The starting design is a 92-residue minibinder, modelled against a protein annotated as angiotensin-converting enzyme 2 from Pentapetalae. Its first two helices lie across a largely helical target surface.

Target sequence: MGESSTSYIRMVQRLIEECIIFKMSKEECMEALSNHANIQPIITSTVWKELEKENKEFFEAYAKSREERGSELETRQGIQKLLLDSFKKDTATSDAYCDNN

Starting design: SSSPLSPEDFIEELRRFREENENNPEARRAELKVALLAIMAMMDDDAKAIFREAAEDLEVDIETLVEILMDYDVSEETAKELVEIFFEMARQ

This is the structural model for those sequences.
């Protein structure tokens, strides 16, 4: 897989991590990224599954937390660790960050 | 920033991602390659065999390949682009 494909996957992964901050399910994430970013749902589901493989305990807890609704326990720590483990450094992709309020 | 994004800010970010990809042909091509590889990894053995025969013979009915790809939640237009990418990759 070429460097452009790897860069594209990293961008999708970042968007998925933001969906997780909003407590979205895989299916909700697939729909939102398709509707608003024109990302093929198969790509989103594939990247989500790869994240699950690398972070099984987090995603198991995340799925249970969503089903029980509103569990505010230590889910935040798991999300922070997932985000920190995404890249070591040099993950400064161009200006894809758009949190400008 | 520890401040949570609003849903509106996130949707605007997604729209900017779309615009950047629409203005970048290499990004579109990368998206198509990733989609194709993801779909082929999920195909059953019968569909994989059809694609292997197409790569070897090049006389397989293009509409058949498109129909198979459309089972994976892509539009007909996208499926046609994926078939083009498939043959480009098969020649490498």
């Amino acid at each position: 897989m070429g460097e452009s494909s790897t860069s594209y996957i990293r961008m999708v992964q970042r968007l998925i991590e933001e969906c997780i901050i909003f407590k979205m399910s895989k299916e909700e994430c697939m729909e939102a990224l398709s509707n608003h970013a024109n990302i093929q749902p198969i790509i989103t589901s594939t990247v989500w599954k790869e994240l699950e493989k690398e972070n099984k305990e987090f995603f198991e807890a995340y799925a249970k937390s969503r089903e029980e609704r509103g569990s505010e326990l230590e889910t935040r720590q798991g999300i922070q660790k997932l985000l920190l483990d995404s890249f070591k450094k040099d993950t400064a992709t161009s200006d894809a960050y758009c949190d400008n309020n | 920033s520890s401040s949570p994004l609003s849903p509106e800010d996130f949707i605007e970010e997604l729209r900017r991602f779309r615009e950047e990809n629409e203005n970048n042909p290499e990004a579109r091509r990368a998206e198509l390659k990733v989609a194709l590889l993801a779909i082929m990894a999920m195909m059953d053995d019968d569909a994989k065999a059809i694609f292997r025969e197409a790569a070897e013979d090049l006389e397989v009915d293009i509409e058949t390949l498109v129909e198979i790809l459309m089972d994976y939640d892509v539009s007909e237009e996208t499926a046609k682009e994926l078939v083009e990418i498939f043959f480009e990759m098969a020649r490498q």

On the binder's first helix, Phe10, Leu14 and Phe17 cover a mostly hydrophobic strip running from target Phe22 to Tyr8, and Arg18 rests against target Ala37 and Asn38. On the second, Glu31 meets target Tyr8, while Val34, Ala35, Ala38, Ile39 and Met42 line the area around target Ile42 and Ile43.

All structures and mutation effects here are inferred by computer prediction, not measured. Each variant is built from and compared with the current lead, initially the starting design.

## Variant 1

Is Pro4Ala/Leu5Ser/Phe17Asn predicted to bind more strongly or more weakly than the current lead?

Result: Far more weakly, with no reliable binding arrangement. Pro4 and Leu5 have no lasting target contacts, whereas Phe17 nestles among target Tyr8, Met11, Leu15 and Ile39. A small polar side chain in that greasy pocket is the likeliest cause, though it is not tested alone.

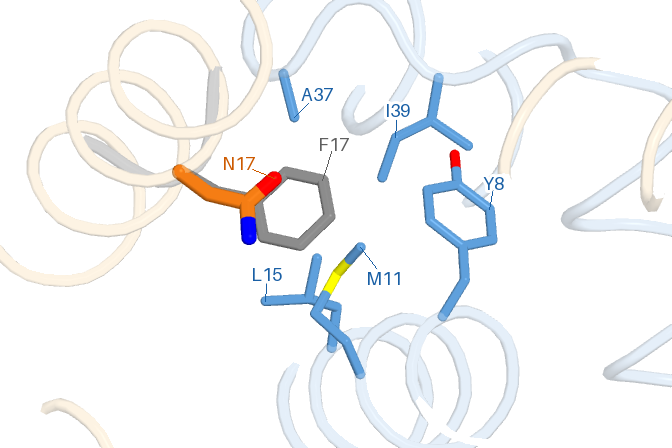
Phe17Asn near target Tyr8, Met11, Leu15 and Ile39, with the old side chain gray, the new one orange and target residues blue. These views use one predicted model apiece and draw its polar contacts as dashes; some don't hold up in repeat predictions, and the text doesn't count them.

## Variant 2

Is Ile11Ala/Arg18Val/Glu31Lys likely to hurt the interaction?

Result: Yes, severely; the prediction cannot place the binder with confidence. The original residues touch target His36, Ala37/Asn38 and Tyr8, respectively. Shortening two side chains and reversing the charge of another may undermine several supports at once.

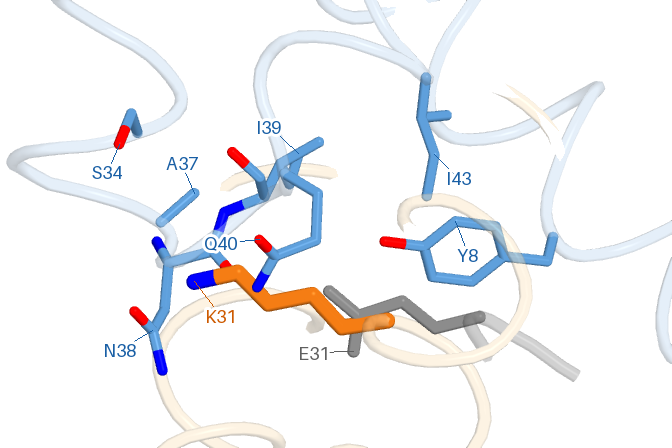
Glu31Lys, overlaid on the earlier pose, near target Tyr8 and Ile43.

## Variant 3

If only predicted gains in binding count, does Lys33Glu qualify?

Result: It qualifies, and becomes the current lead. Lys33 only grazes target Ser5, whereas Glu33 hydrogen-bonds to it, a natural role for a carboxylate. Binder Leu37 also reaches target Met1. Either contact could contribute.

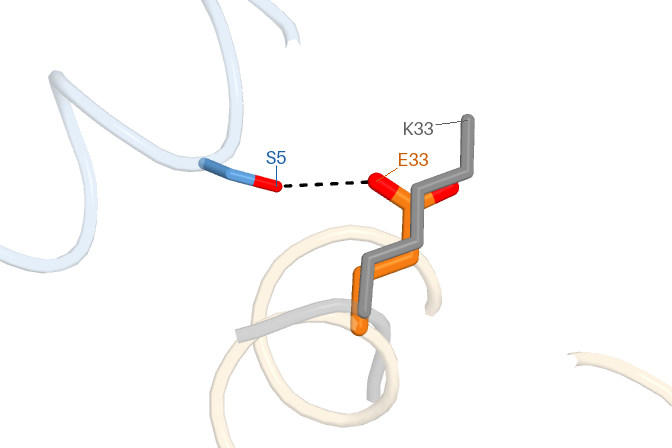
Lys33Glu beside target Ser5, with the old binder overlaid on the new pose.

## Variant 4

Does Leu5Tyr/Glu8Ala/Asn21Leu make a stronger or weaker predicted binder?

Result: A weaker one. Tyr5 gains contact with target Glu18 and Phe22, Leu21 settles against target Tyr8, and position 8 stays off the interface. Binder Pro7 loses target Leu82, but the contacts do not clearly explain the decline.

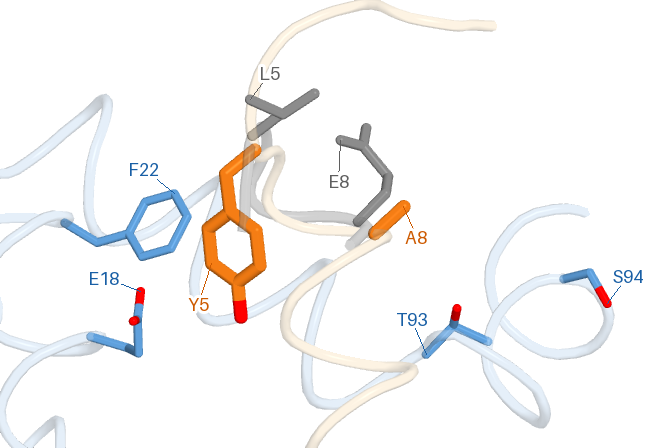
Leu5Tyr and Glu8Ala, with target Glu18 and Phe22.

## Variant 5

Should we expect Glu8Arg/Glu13Asn/Val34Ala to harm binding?

Result: No, predicted binding stays about the same, and the lead is unchanged. Arg8 makes no lasting contact. Asn13 replaces a like-charge pairing with target Glu18 by a hydrogen bond. Ala34 keeps target Tyr8, Ile9 and Ile43 but loses Ser5, as does the hydrogen bond from binder Glu33. Gains and losses may cancel.

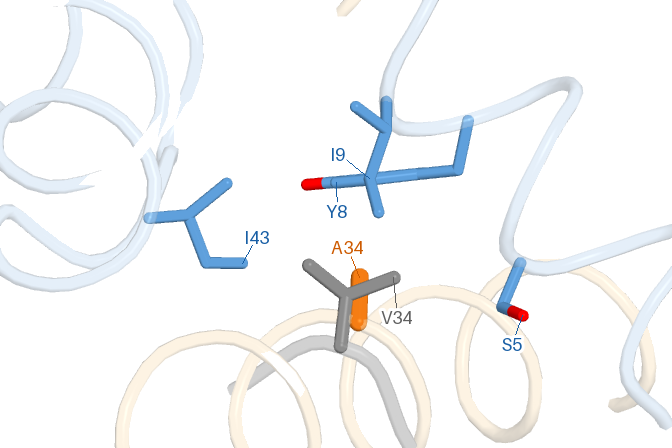
Val34Ala among target Ser5, Tyr8, Ile9 and Ile43.

## Variant 6

Does Ser6Asp/Leu14Ile/Arg15Glu earn a place by improving predicted binding?

Result: It doesn't; predicted binding falls sharply. Position 6 still only brushes target Phe22, and Glu15 makes fuller contact with target His36. Ile14 keeps target Leu33, His36 and Ala37 but loses Leu15. Its different branching may fit poorly, though the added negative charge could also matter.

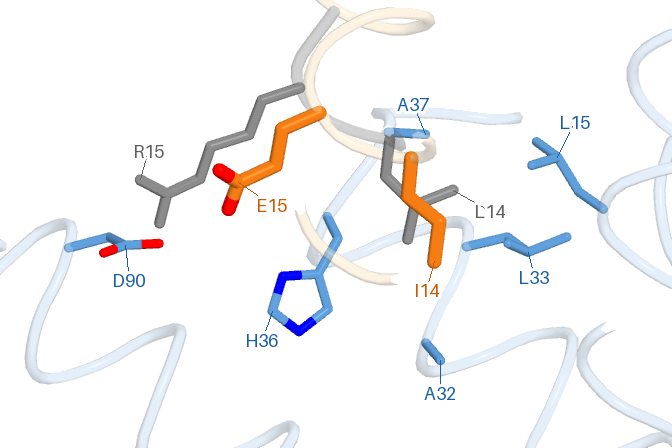
Leu14Ile and Arg15Glu near target Leu15, Leu33, His36 and Ala37.

## Variant 7

Which describes Arg15Lys/Glu22Gln/Glu31Thr in the prediction, stronger or weaker?

Result: Much weaker, with no dependable pose. Arg15 and Glu22 only skim target His36 and Asn38, and their replacements are conservative. Suspicion therefore falls on exchanging Glu31, which lies against target Tyr8, for a short, branched threonine.

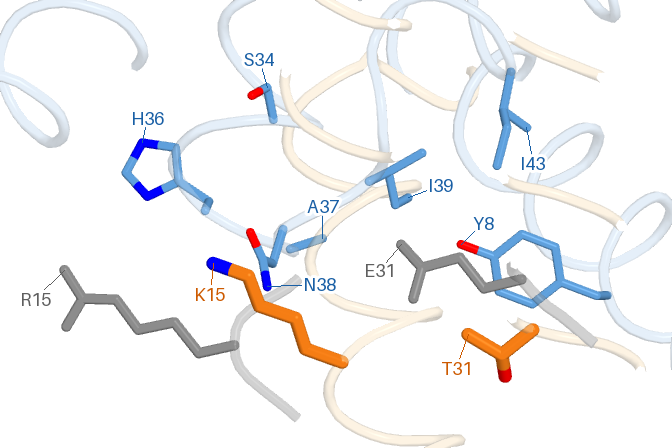
Glu31Thr and Arg15Lys, overlaid on the earlier pose, near target Tyr8 and His36.

## Variant 8

Would Glu13Asp/Leu14Ser/Arg15Leu be expected to damage the interaction?

Result: Yes, badly; no convincing complex is predicted. Leu14 normally sits among target Leu15, Leu33, His36 and Ala37, and serine probably leaves that hydrophobic space unfilled. Asp13 retains the charge that faced target Glu18, while position 15 had little contact to lose.

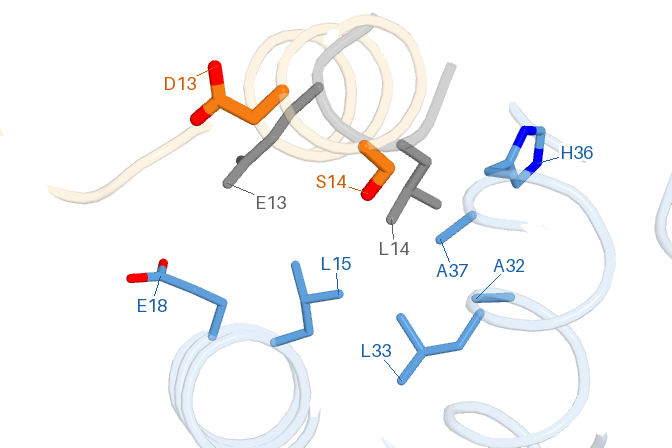
Leu14Ser and Glu13Asp near target Leu15, Glu18, Leu33 and His36.

## Variant 9

With room only for predicted improvements, does Ala27Leu make the cut?

Result: It doesn't; predicted binding is essentially flat. Ala27 just brushes target Tyr8, while the longer leucine reaches target Met11. Binder Leu37 loses target Met1. The position seems to accept bulk without rewarding it.

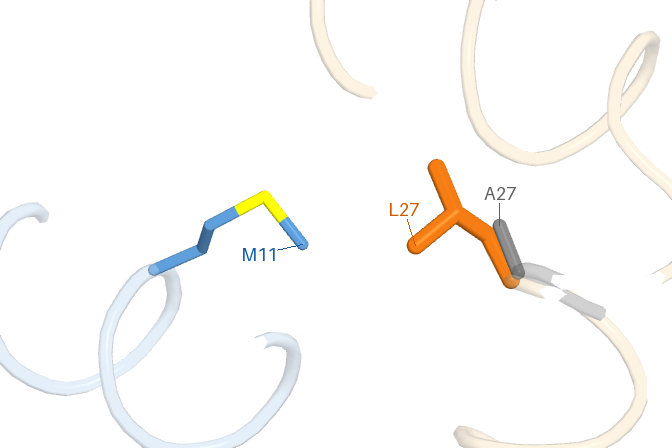
Ala27Leu beside target Met11.

## Variant 10

Is Asp44Gly modelled as a stronger binder or a weaker one?

Result: Neither; predicted binding is about equal. This loop position makes no sustained target contact with either residue, which probably explains why removing its side chain matters so little.

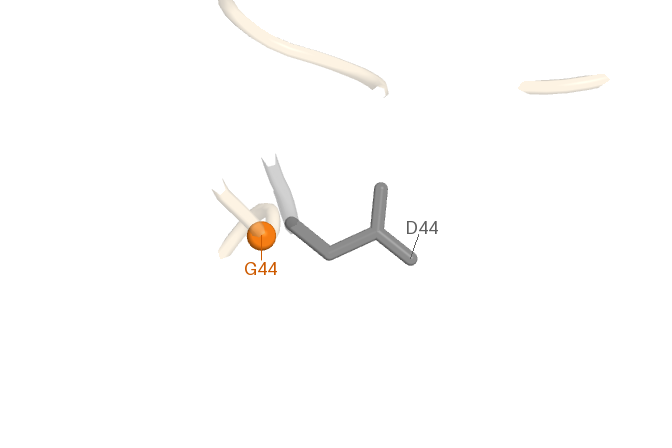
Asp44Gly, with no target residue close enough to draw.

## Variant 11

Is Ala30Met/Glu31Asp/Ile39Val likely to set binding back?

Result: Yes, a long way, and the predicted pose becomes unreliable. Methionine may crowd the spot where Ala30 meets target Ser4. Aspartate and valine shorten the reach toward target Tyr8 and Ile42. Their separate effects cannot be distinguished.

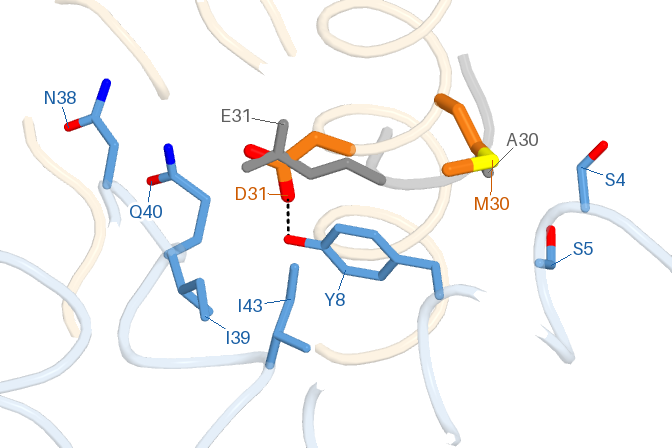
Glu31Asp and Ala30Met near target Ser4, Ser5 and Tyr8.

## Variant 12

Does Glu31Leu count as a predicted improvement?

Result: No, predicted binding drops steeply. Leucine keeps target Tyr8 and adds Ile43, but the binder shifts, and its Val34 and Leu37 lose target Ser5 and Met1. This single mutation suggests that extra hydrophobic contact cannot replace glutamate's shape and polar tip.

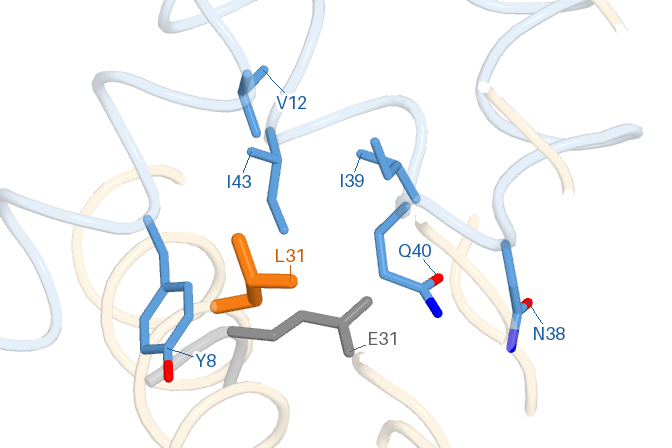
Glu31Leu near target Tyr8, Ile39 and Ile43.

## Variant 13

Does Val34Ile come out stronger or weaker in the prediction?

Result: Weaker. Both residues touch target Ser5, Tyr8, Ile9 and Ile43, but binder Leu37 now loses target Met1. The additional carbon may overfill a snug site, which would fit the tolerance of alanine in variant 5.

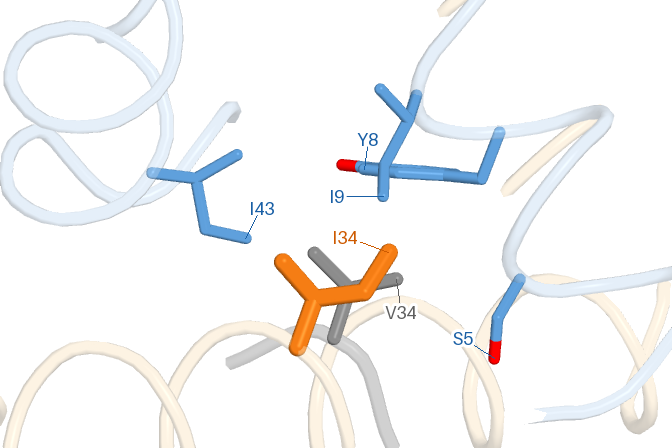
Val34Ile among target Ser5, Tyr8, Ile9 and Ile43.

## Variant 14

Is Glu31Tyr expected to hurt the interaction?

Result: Yes, predicted binding is far weaker. The ring leaves target Tyr8 for Gln40, Ile42 and Ile43, and new contacts from binder Glu26, Ala30 and Ala38 do not compensate. Since variants carrying lysine, threonine, aspartate or leucine here also fare poorly, both glutamate's length and its charge may matter.

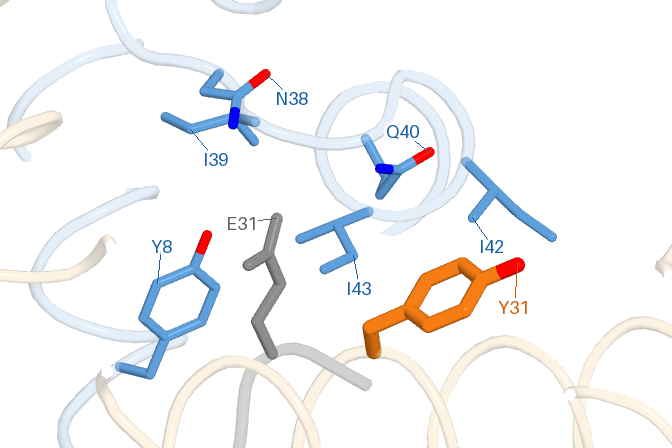
Glu31Tyr near target Tyr8, Gln40, Ile42 and Ile43.

## Variant 15

Is Pro4Asn/Arg15Lys/Asn21Phe worth keeping for a predicted gain?

Result: No, predicted binding goes down. In the current lead, Pro4 rests on target Glu18 and Phe22, and asparagine gives up both. Phe21 loses a faint contact with target Tyr8, while Lys15 stays marginal beside target His36. The lost proline contact is a plausible contributor.

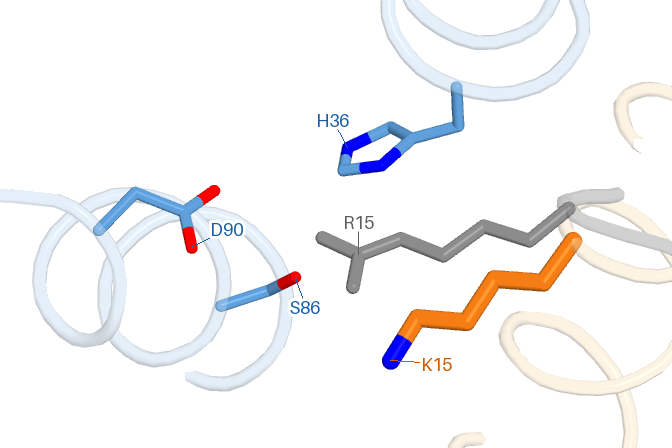
Arg15Lys near target His36, Ser86 and Asp90.

## Variant 16

Is Arg18Leu a stronger or weaker predicted binder than the current lead?

Result: A far weaker one, with no trustworthy placement. Arg18 lies along target Ala37 and Asn38, where a helix gives way to a loop. Leucine lacks its reach and charged end, and either may be needed there. This could also help explain variant 2, which carries valine here.

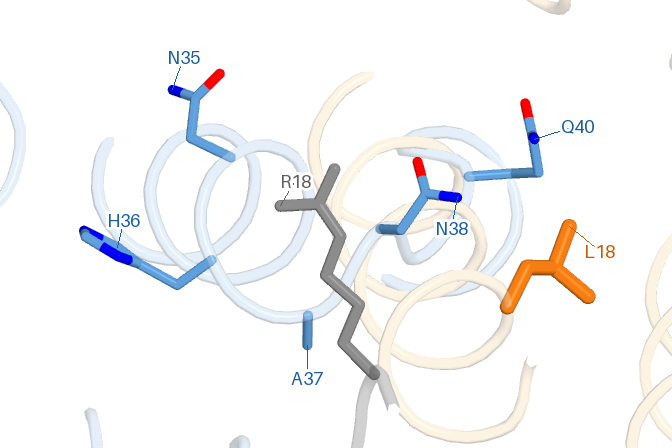
Arg18Leu, overlaid on the earlier pose, near target Ala37 and Asn38.

## Variant 17

Would Ala30Thr be likely to impair binding?

Result: Yes, predicted binding declines. Threonine keeps target Ser4 and adds Tyr8, and binder Glu31 gains a hydrogen bond to that tyrosine. However, binder Glu33 loses its bond to target Ser5, and Leu37 loses target Met1. As with methionine earlier, extra bulk may disturb a close fit.

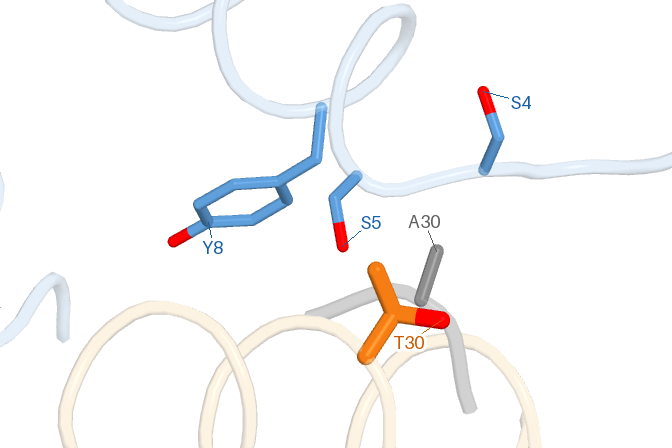
Ala30Thr beside target Ser4, Ser5 and Tyr8.

## Variant 18

Does Phe17Leu/Glu22Asp/Glu26Lys pass if predicted binding has to rise?

Result: It doesn't; predicted binding falls heavily. Leu17 retains target Met11 and Leu15 but no longer reaches Tyr8 or Ile39. Lys26 loses glutamate's hydrogen bond to target Ser4, and position 22 remains peripheral. The underfilled pocket and the missing bond may both contribute.

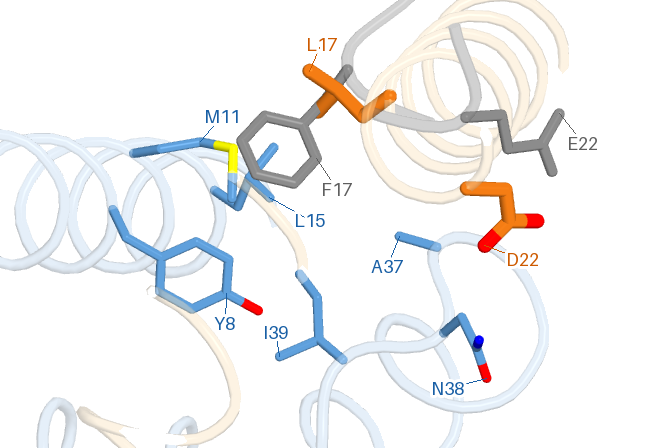
Phe17Leu and Glu22Asp near target Tyr8, Met11, Leu15, Asn38 and Ile39.

## Variant 19

Which better describes Ala27Leu/Met42Asn/Thr78Ile, a stronger or weaker predicted binder?

Result: A stronger one, and it becomes the current lead. Asn42 keeps methionine's contact with target Ile42, and its amide adds a hydrogen bond to target Thr46. Binder Glu31 also bonds to target Tyr8, and Ala38 gains target Ile42. Leu27, neutral alone earlier, only grazes the target, as does Ile78. Asn42 is thus the likeliest contributor, though no variant isolates it.

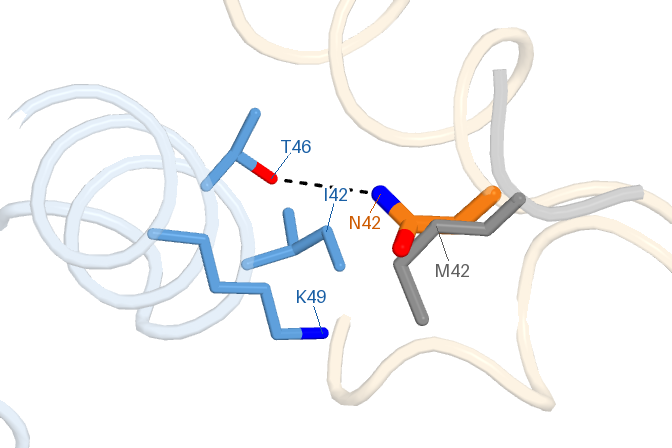
Met42Asn near target Ile42, Thr46 and Lys49.

## What the predictions favor

The best design overall is variant 19, carrying Ala27Leu/Lys33Glu/Met42Asn/Thr78Ile. It has a confidently modelled interface and is predicted to bind far better than the starting design.

Final design: SSSPLSPEDFIEELRRFREENENNPELRRAELEVALLAIMANMDDDAKAIFREAAEDLEVDIETLVEILMDYDVSEEIAKELVEIFFEMARQ

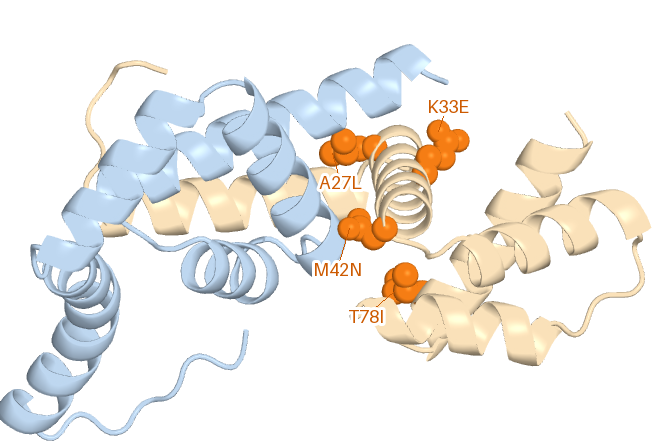
The final complex, with the target pale blue, the binder pale orange and side chains that differ from the start as orange spheres.

The predictions favor a hydrophobic center on the binder's first helix: Phe10 against target Cys19 and Phe22, Leu14 between target Leu15 and Leu33, and a full aromatic ring at position 17 spanning target Tyr8 to Ile39. The evidence for positions 14 and 17 comes from combined mutations, and Phe10 is never varied. Single mutations support keeping Arg18 beside target Ala37 and Asn38, and Glu31 against target Tyr8.

Along the second helix, the predictions favor small side chains where the surfaces meet closely, with alanine at position 30 and nothing larger than valine at 34. Well-placed polar groups suit either end of that stretch: Glu33 for target Ser5 and, less certainly, Asn42 for target Thr46.

The changes to avoid are shrinking the hydrophobic anchors, enlarging positions 30 and 34, and making positions 18 or 31 hydrophobic. Positions 27 and 44 appear tolerant, and adding contacts does not by itself improve predicted binding.